Mutating a nanobody against a bacterial DUF86 protein

The target was a bacterial protein containing a DUF86 domain. Its binding site was mostly helical, mixing acidic side chains with aromatic and other hydrophobic ones.

Target sequence: MSPEVVKKKLESITNYLNDLLPYKKITFDEFMQKHYEIERILELLVTTASDIVFHMISDKGEPSPASYKAAFLRAGELKIISKKLSESLALSAGLRNILVHEYEELDYKIVHKSIPSAIKDFTAFIKKLS

Starting nanobody sequence: QLQLVESGGGLVQAGGSLRLSCTASGSTRLMGWFRQGPGKEREFVAVITVAKGTKYYVDSVKGRFTISRDNAKNTLYLQMNSLKSEDTAVYYCAARPLSDPRGEYYWGKGTRVTVSS

Predicted complex (target, then binder):
Amino acid sequence: MSPEVVKKKLESITNYLNDLLPYKKITFDEFMQKHYEIERILELLVTTASDIVFHMISDKGEPSPASYKAAFLRAGELKIISKKLSESLALSAGLRNILVHEYEELDYKIVHKSIPSAIKDFTAFIKKLS
Amino acid sequence: QLQLVESGGGLVQAGGSLRLSCTASGSTRLMGWFRQGPGKEREFVAVITVAKGTKYYVDSVKGRFTISRDNAKNTLYLQMNSLKSEDTAVYYCAARPLSDPRGEYYWGKGTRVTVSS
Repeated sequence: MSPEVVKKKLESITNYLNDLLPYKKITFDEFMQKHYEIERILELLVTTASDIVFHMISDKGEPSPASYKAAFLRAGELKIISKKLSESLALSAGLRNILVHEYEELDYKIVHKSIPSAIKDFTAFIKKLS
Repeated sequence: QLQLVESGGGLVQAGGSLRLSCTASGSTRLMGWFRQGPGKEREFVAVITVAKGTKYYVDSVKGRFTISRDNAKNTLYLQMNSLKSEDTAVYYCAARPLSDPRGEYYWGKGTRVTVSS
């Protein structure tokens, strides 16, 4: 992945954060009206950030992680991002897996409650890697 | 395209009950009821997941309304008990089809519920 492609992906994360920001204080009742849109934004944030992290691990000559969760944890070990941020993003990867693959296990209360922490964590991610 | 047809609305006195029905033309992963009262925005009432049957309710209807589904009839229900004047609204059936699991809700045309004193 070229430095130019990484920059474009960071820009995409910034745009997804801007799309998510109006929902920071959304009530659960309002969330149930718009949850499909919010689910997609959360998925795109995790997927795009994990793509960057996979690339950076590979650039360090390290083995490819087996999952998004493992990639974020490994990024913390390699000091690509802080350990605290890596642990939070690993939790977001778990949510993304449910959103994409295990939709029958989806807990809409948990998705709703994740919005403020997703904003915080992905903001820290782009700040660290910019 | 998924089609949703509601029925069961009507005029009822406060404290009364109604049962709304919604028949879906195809397979769904998520079904629910939303409502729009006079001068208000549409609001979430209740949602049920098809696979696990997990139910979500807006706080104002908990203990009074029950969402359920009959798989054999492909029909969603809303049992509304202890109705209040603030429950007056057009009630919309909503669903996410199995064929479009990440798409927006599909909506019925709505059925009117009027609760009088």

Every structure and effect described here was predicted, and none was measured. Numbering runs sequentially along each chain, without an antibody scheme. Each design was made from, and compared with, the best so far, called the incumbent.

The first mutation was R102K. The binder's Arg102 formed a salt bridge with target Glu43 and rested against target Val100. Predicted binding was about the same, so the incumbent stayed. Lysine kept the salt bridge without the Val100 contact, suggesting that this contact added little here.

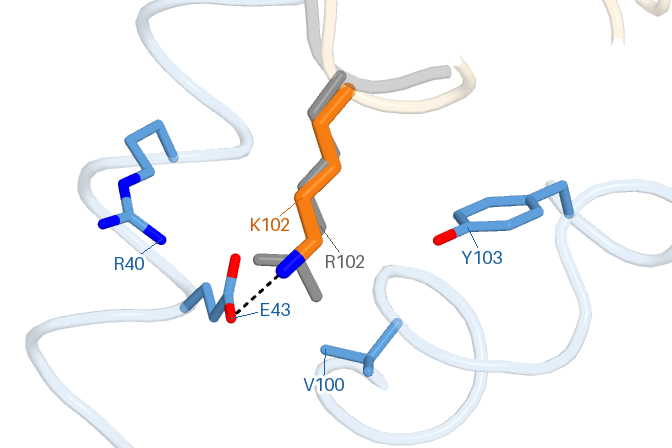
R102K, with the old side chain in gray, the new one in orange, and target Arg40, Glu43, Val100 and Tyr103 in blue. Dashes in these pictures mark polar contacts in a single prediction; the text goes by what most predictions agree on, which may be fewer bonds.

R29Y replaced binder Arg29, which lay against target Tyr103. The mutation left predicted binding essentially unchanged and was not kept. Tyrosine touched target Glu105 and hydrogen-bonded to the backbone of target Glu104 and Leu106. Binder Thr49 and Thr54 also gained hydrogen bonds, but binder Lys52 and Arg102 lost their salt bridges, so the changes may have cancelled out.

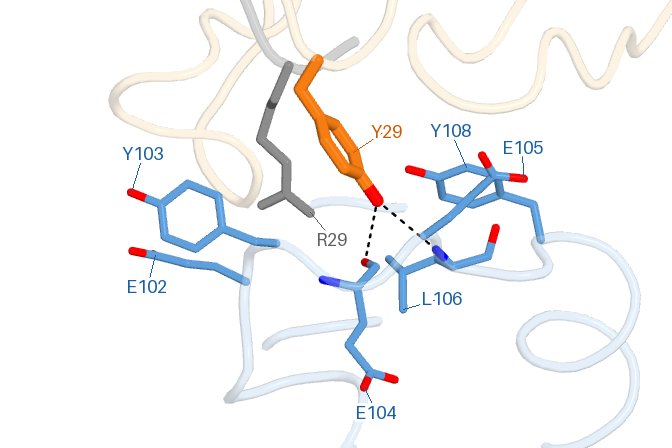
R29Y beside target Tyr103, Glu104, Glu105 and Leu106.

T49W enlarged binder Thr49, which only grazed target Tyr108. This design was predicted to bind far more weakly. It could not be placed reliably on the target, perhaps because there was no room for tryptophan's double ring.

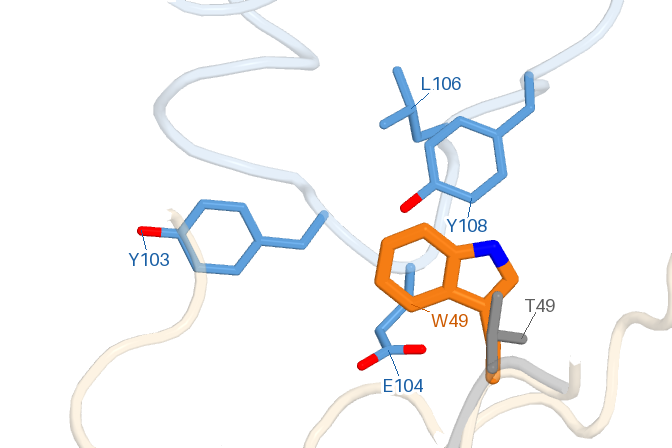
T49W with target Tyr103, Glu104, Leu106 and Tyr108.

Y56M changed binder Tyr56, which nestled against target Phe28 and Tyr108 and hydrogen-bonded to the latter's backbone. The swap was predicted to diminish binding greatly, and no dependable model of the complex emerged. Methionine is hydrophobic, but probably could not stand in for a flat ring bearing a hydroxyl.

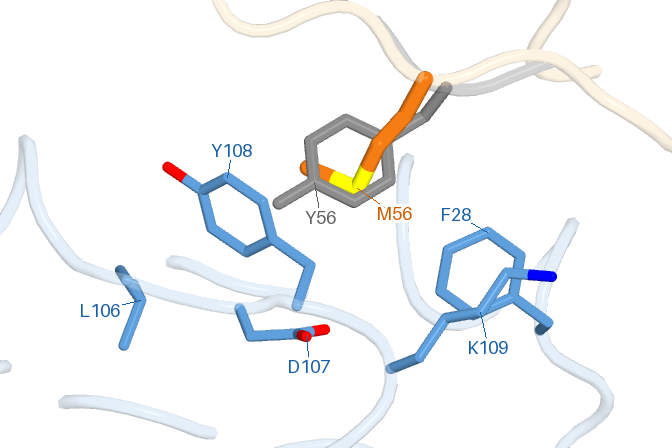
Y56M near target Phe28, Tyr108 and Lys109.

G103Y added a side chain at binder Gly103, which just brushed target Tyr36. The design was predicted to bind more weakly. The new ring met target Tyr36 and Arg40 and hydrogen-bonded to target Glu43, while binder Arg102 lost its hold on Glu43 and Val100, and binder Arg96 slipped off target His35. The new contacts seemed to be worth less than those they displaced.

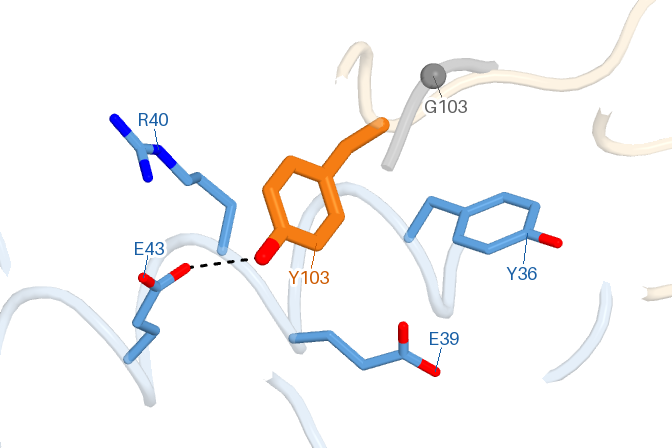
G103Y among target Tyr36, Glu39, Arg40 and Glu43.

Next came E104F, at the binder glutamate that leaned on target Tyr36. Phenylalanine was predicted to diminish binding sharply. With no trustworthy arrangement of the two proteins, the cause was unclear, though the position may prefer a flexible side chain with a polar tip.

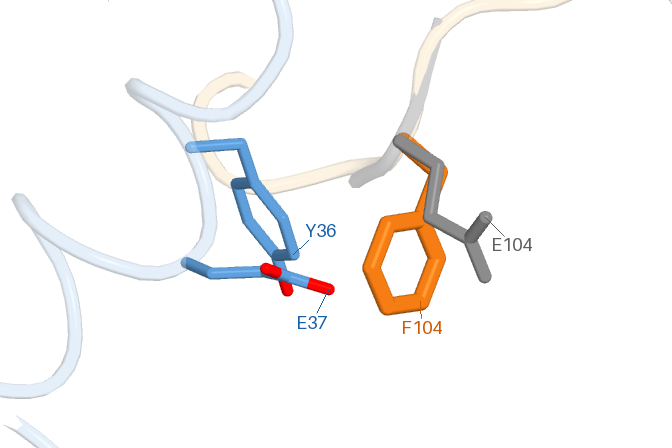
E104F beside target Tyr36 and Glu37.

R102N removed the charge that binder Arg102 paired with target Glu43 and shortened the side chain that reached target Val100. Predicted binding held roughly level, and arginine stayed. Asparagine hydrogen-bonded to Glu43. New hydrogen bonds to target Gln33 and Glu105 may have offset the losses, which included binder Lys52's salt bridge and binder Arg29's contact with target Tyr103.

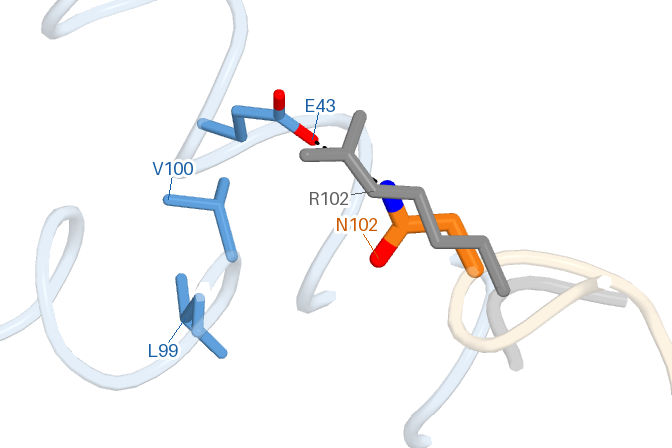
R102N with target Glu43, Leu99 and Val100.

R29I put a branched hydrophobic residue in place of binder Arg29, the neighbor of target Tyr103. This design was predicted to bind far more tightly and became the incumbent, so subsequent designs carried Ile29. Isoleucine sat against both Tyr103 and Glu104 of the target. A compact nonpolar side chain probably fitted this surface better than arginine, without the rearrangement that accompanied tyrosine.

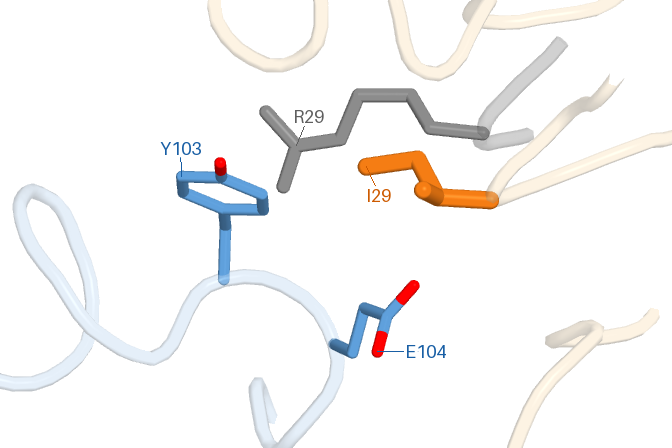
R29I next to target Tyr103 and Glu104.

Y56T shrank binder Tyr56, which now touched target Lys109 as well as Phe28 and Tyr108 and still made its backbone hydrogen bond. The mutation was predicted to diminish binding severely. Threonine kept only the Phe28 contact, apparently too short for its hydroxyl to replace tyrosine's. The binder's Glu43 also ended up near target Asp29, a potentially repulsive pairing.

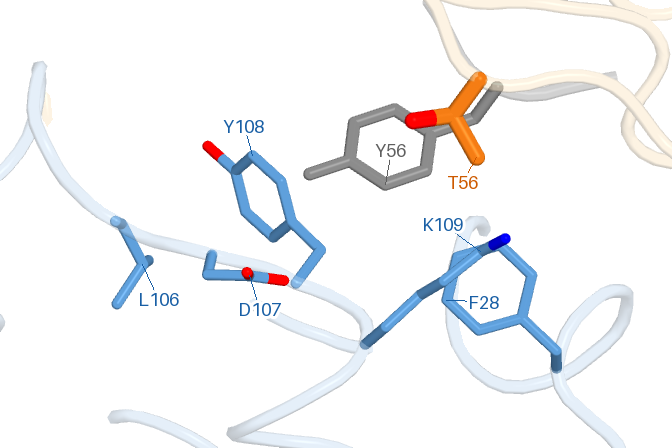
Y56T with target Phe28, Tyr108 and Lys109.

V47L added one carbon to binder Val47, which touched target Met32. The resulting nanobody was predicted to bind much more weakly. Leucine still reached Met32, but binder Phe34 no longer did, suggesting that the extra bulk disturbed a closely fitted hydrophobic cluster.

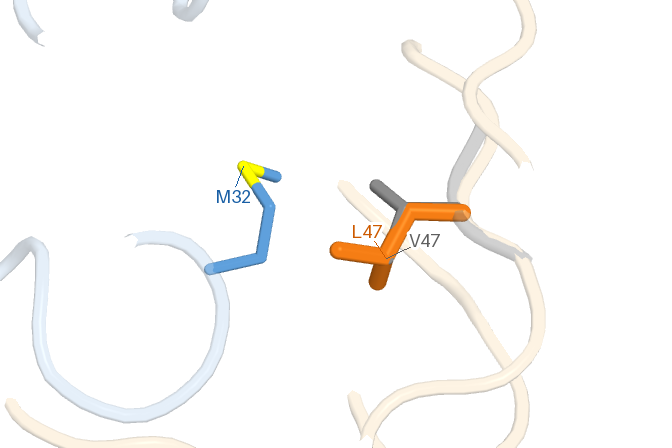
V47L beside target Met32.

R96V replaced binder Arg96, which lay along target His35 and formed a salt bridge with target Glu39. Valine was predicted to diminish binding. It made no lasting contact with the target, presumably lacking both the reach and the charge.

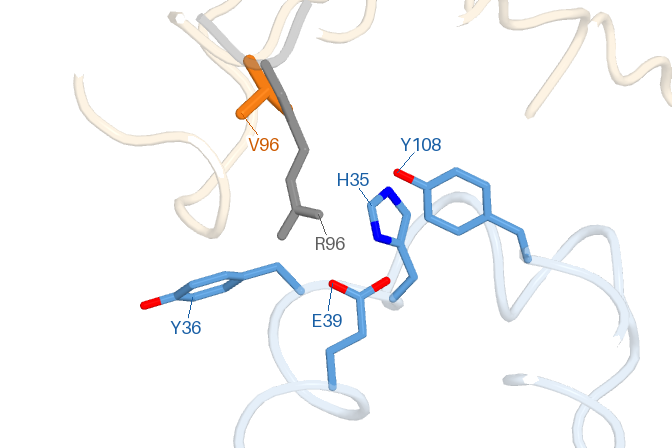
R96V with target His35, Tyr36, Glu39 and Tyr108.

R102N was then made in the Ile29 incumbent, where binder Arg102 bridged to target Glu43 and touched target Val100 and Tyr103. Here the design was predicted to bind far more weakly, and it had no reliable placement. The same mutation had been neutral before. Arginine may have mattered more once it shared Tyr103 with Ile29, a reminder that a mutation's effect can depend on its background.

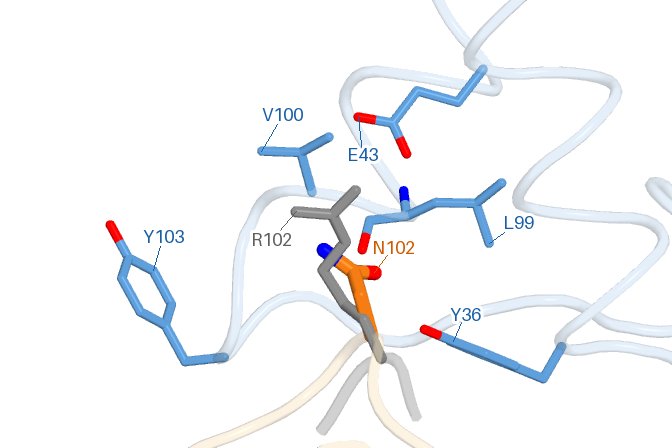
R102N near target Glu43, Val100 and Tyr103.

Y56M was also made in this background, removing the binder ring that contacted target Phe28, Tyr108 and Lys109. Once more it was predicted to diminish binding greatly, leaving the complex uncertain. Together with the threonine result, this suggested that neither hydrophobicity nor a hydroxyl alone was enough.

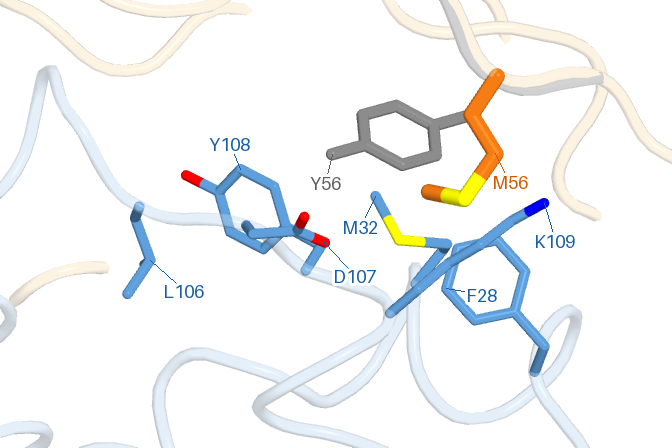
Y56M laid onto the earlier design's pose, with target Phe28, Met32, Tyr108 and Lys109.

R96A cut binder Arg96, the partner of target His35 and Glu39, down to a methyl group. The design was predicted to bind much more weakly and yielded no convincing complex. As with valine, the likely cause was the loss of a long, positive side chain.

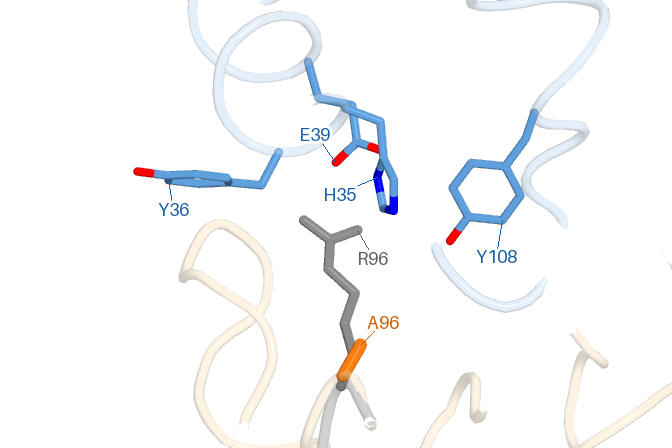
R96A laid onto the earlier design's pose, with target His35, Tyr36, Glu39 and Tyr108.

D100G changed binder Asp100, which had no consistent contact with the target. Glycine was predicted to diminish binding. It made no steady contact either, but its neighbors shifted: despite some gains elsewhere, binder Pro101 left target Tyr103 and binder Arg102 left target Val100. Aspartate may have helped hold the loop in shape.

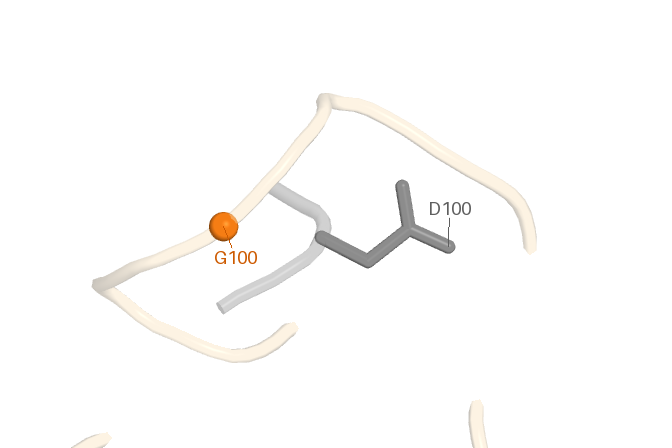
D100G on the binder, with no target residue close enough to be drawn.

E104R reversed the charge of binder Glu104, which rested on target Tyr36. The design was predicted to bind more tightly and became the incumbent. Arginine preserved the Tyr36 contact and added a salt bridge to target Glu37. It probably suited this acidic patch by supplying a positive charge, which neither glutamate nor phenylalanine could.

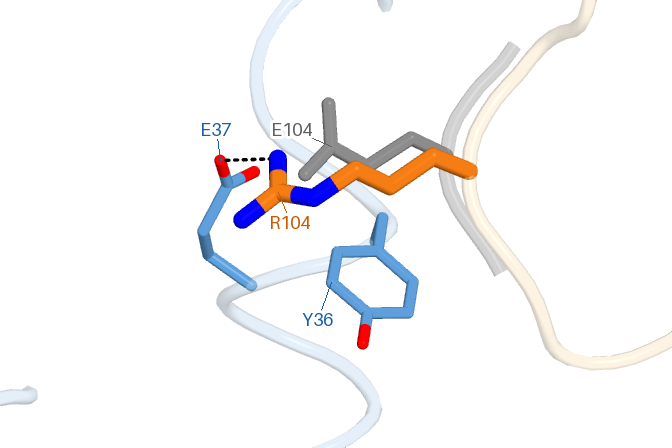
E104R beside target Tyr36 and Glu37.

The best design overall carried R29I and E104R. It was predicted to bind far more tightly than the starting nanobody, and its interface was modelled with confidence.

Final sequence: QLQLVESGGGLVQAGGSLRLSCTASGSTILMGWFRQGPGKEREFVAVITVAKGTKYYVDSVKGRFTISRDNAKNTLYLQMNSLKSEDTAVYYCAARPLSDPRGRYYWGKGTRVTVSS

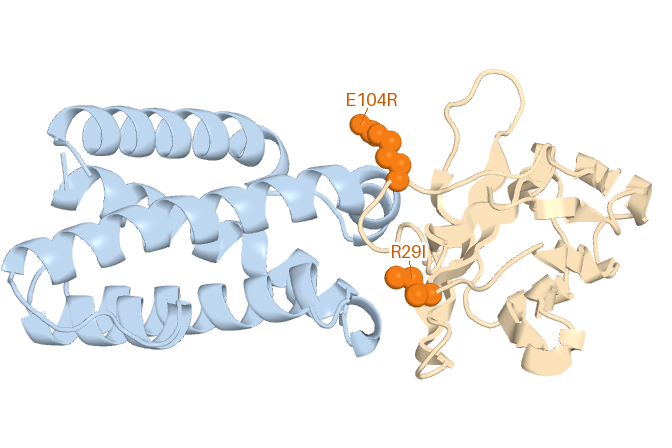
The whole final complex, with the target in pale blue, the binder in pale orange, and the R29I and E104R side chains as orange spheres.

Against this target, the predictions favored long, positive side chains facing its acidic helical surface: binder Arg96, Arg102 and Arg104 paired with target Glu39, Glu43 and Glu37, respectively, while also lying against aromatic neighbors. They favored closely fitted packing too, with a compact hydrophobic residue at binder position 29 against target Tyr103, a small one at 47 against target Met32, and tyrosine at 56 against target Phe28 and Tyr108.

The predictions argued against extra bulk at binder positions 47, 49 and 103, phenylalanine at 104, and glycine at 100. They also disfavored losing the ring at 56, shortening Arg96 or, once Ile29 was present, swapping Arg102 for asparagine. New contacts were predicted to boost binding when they left the existing ones intact.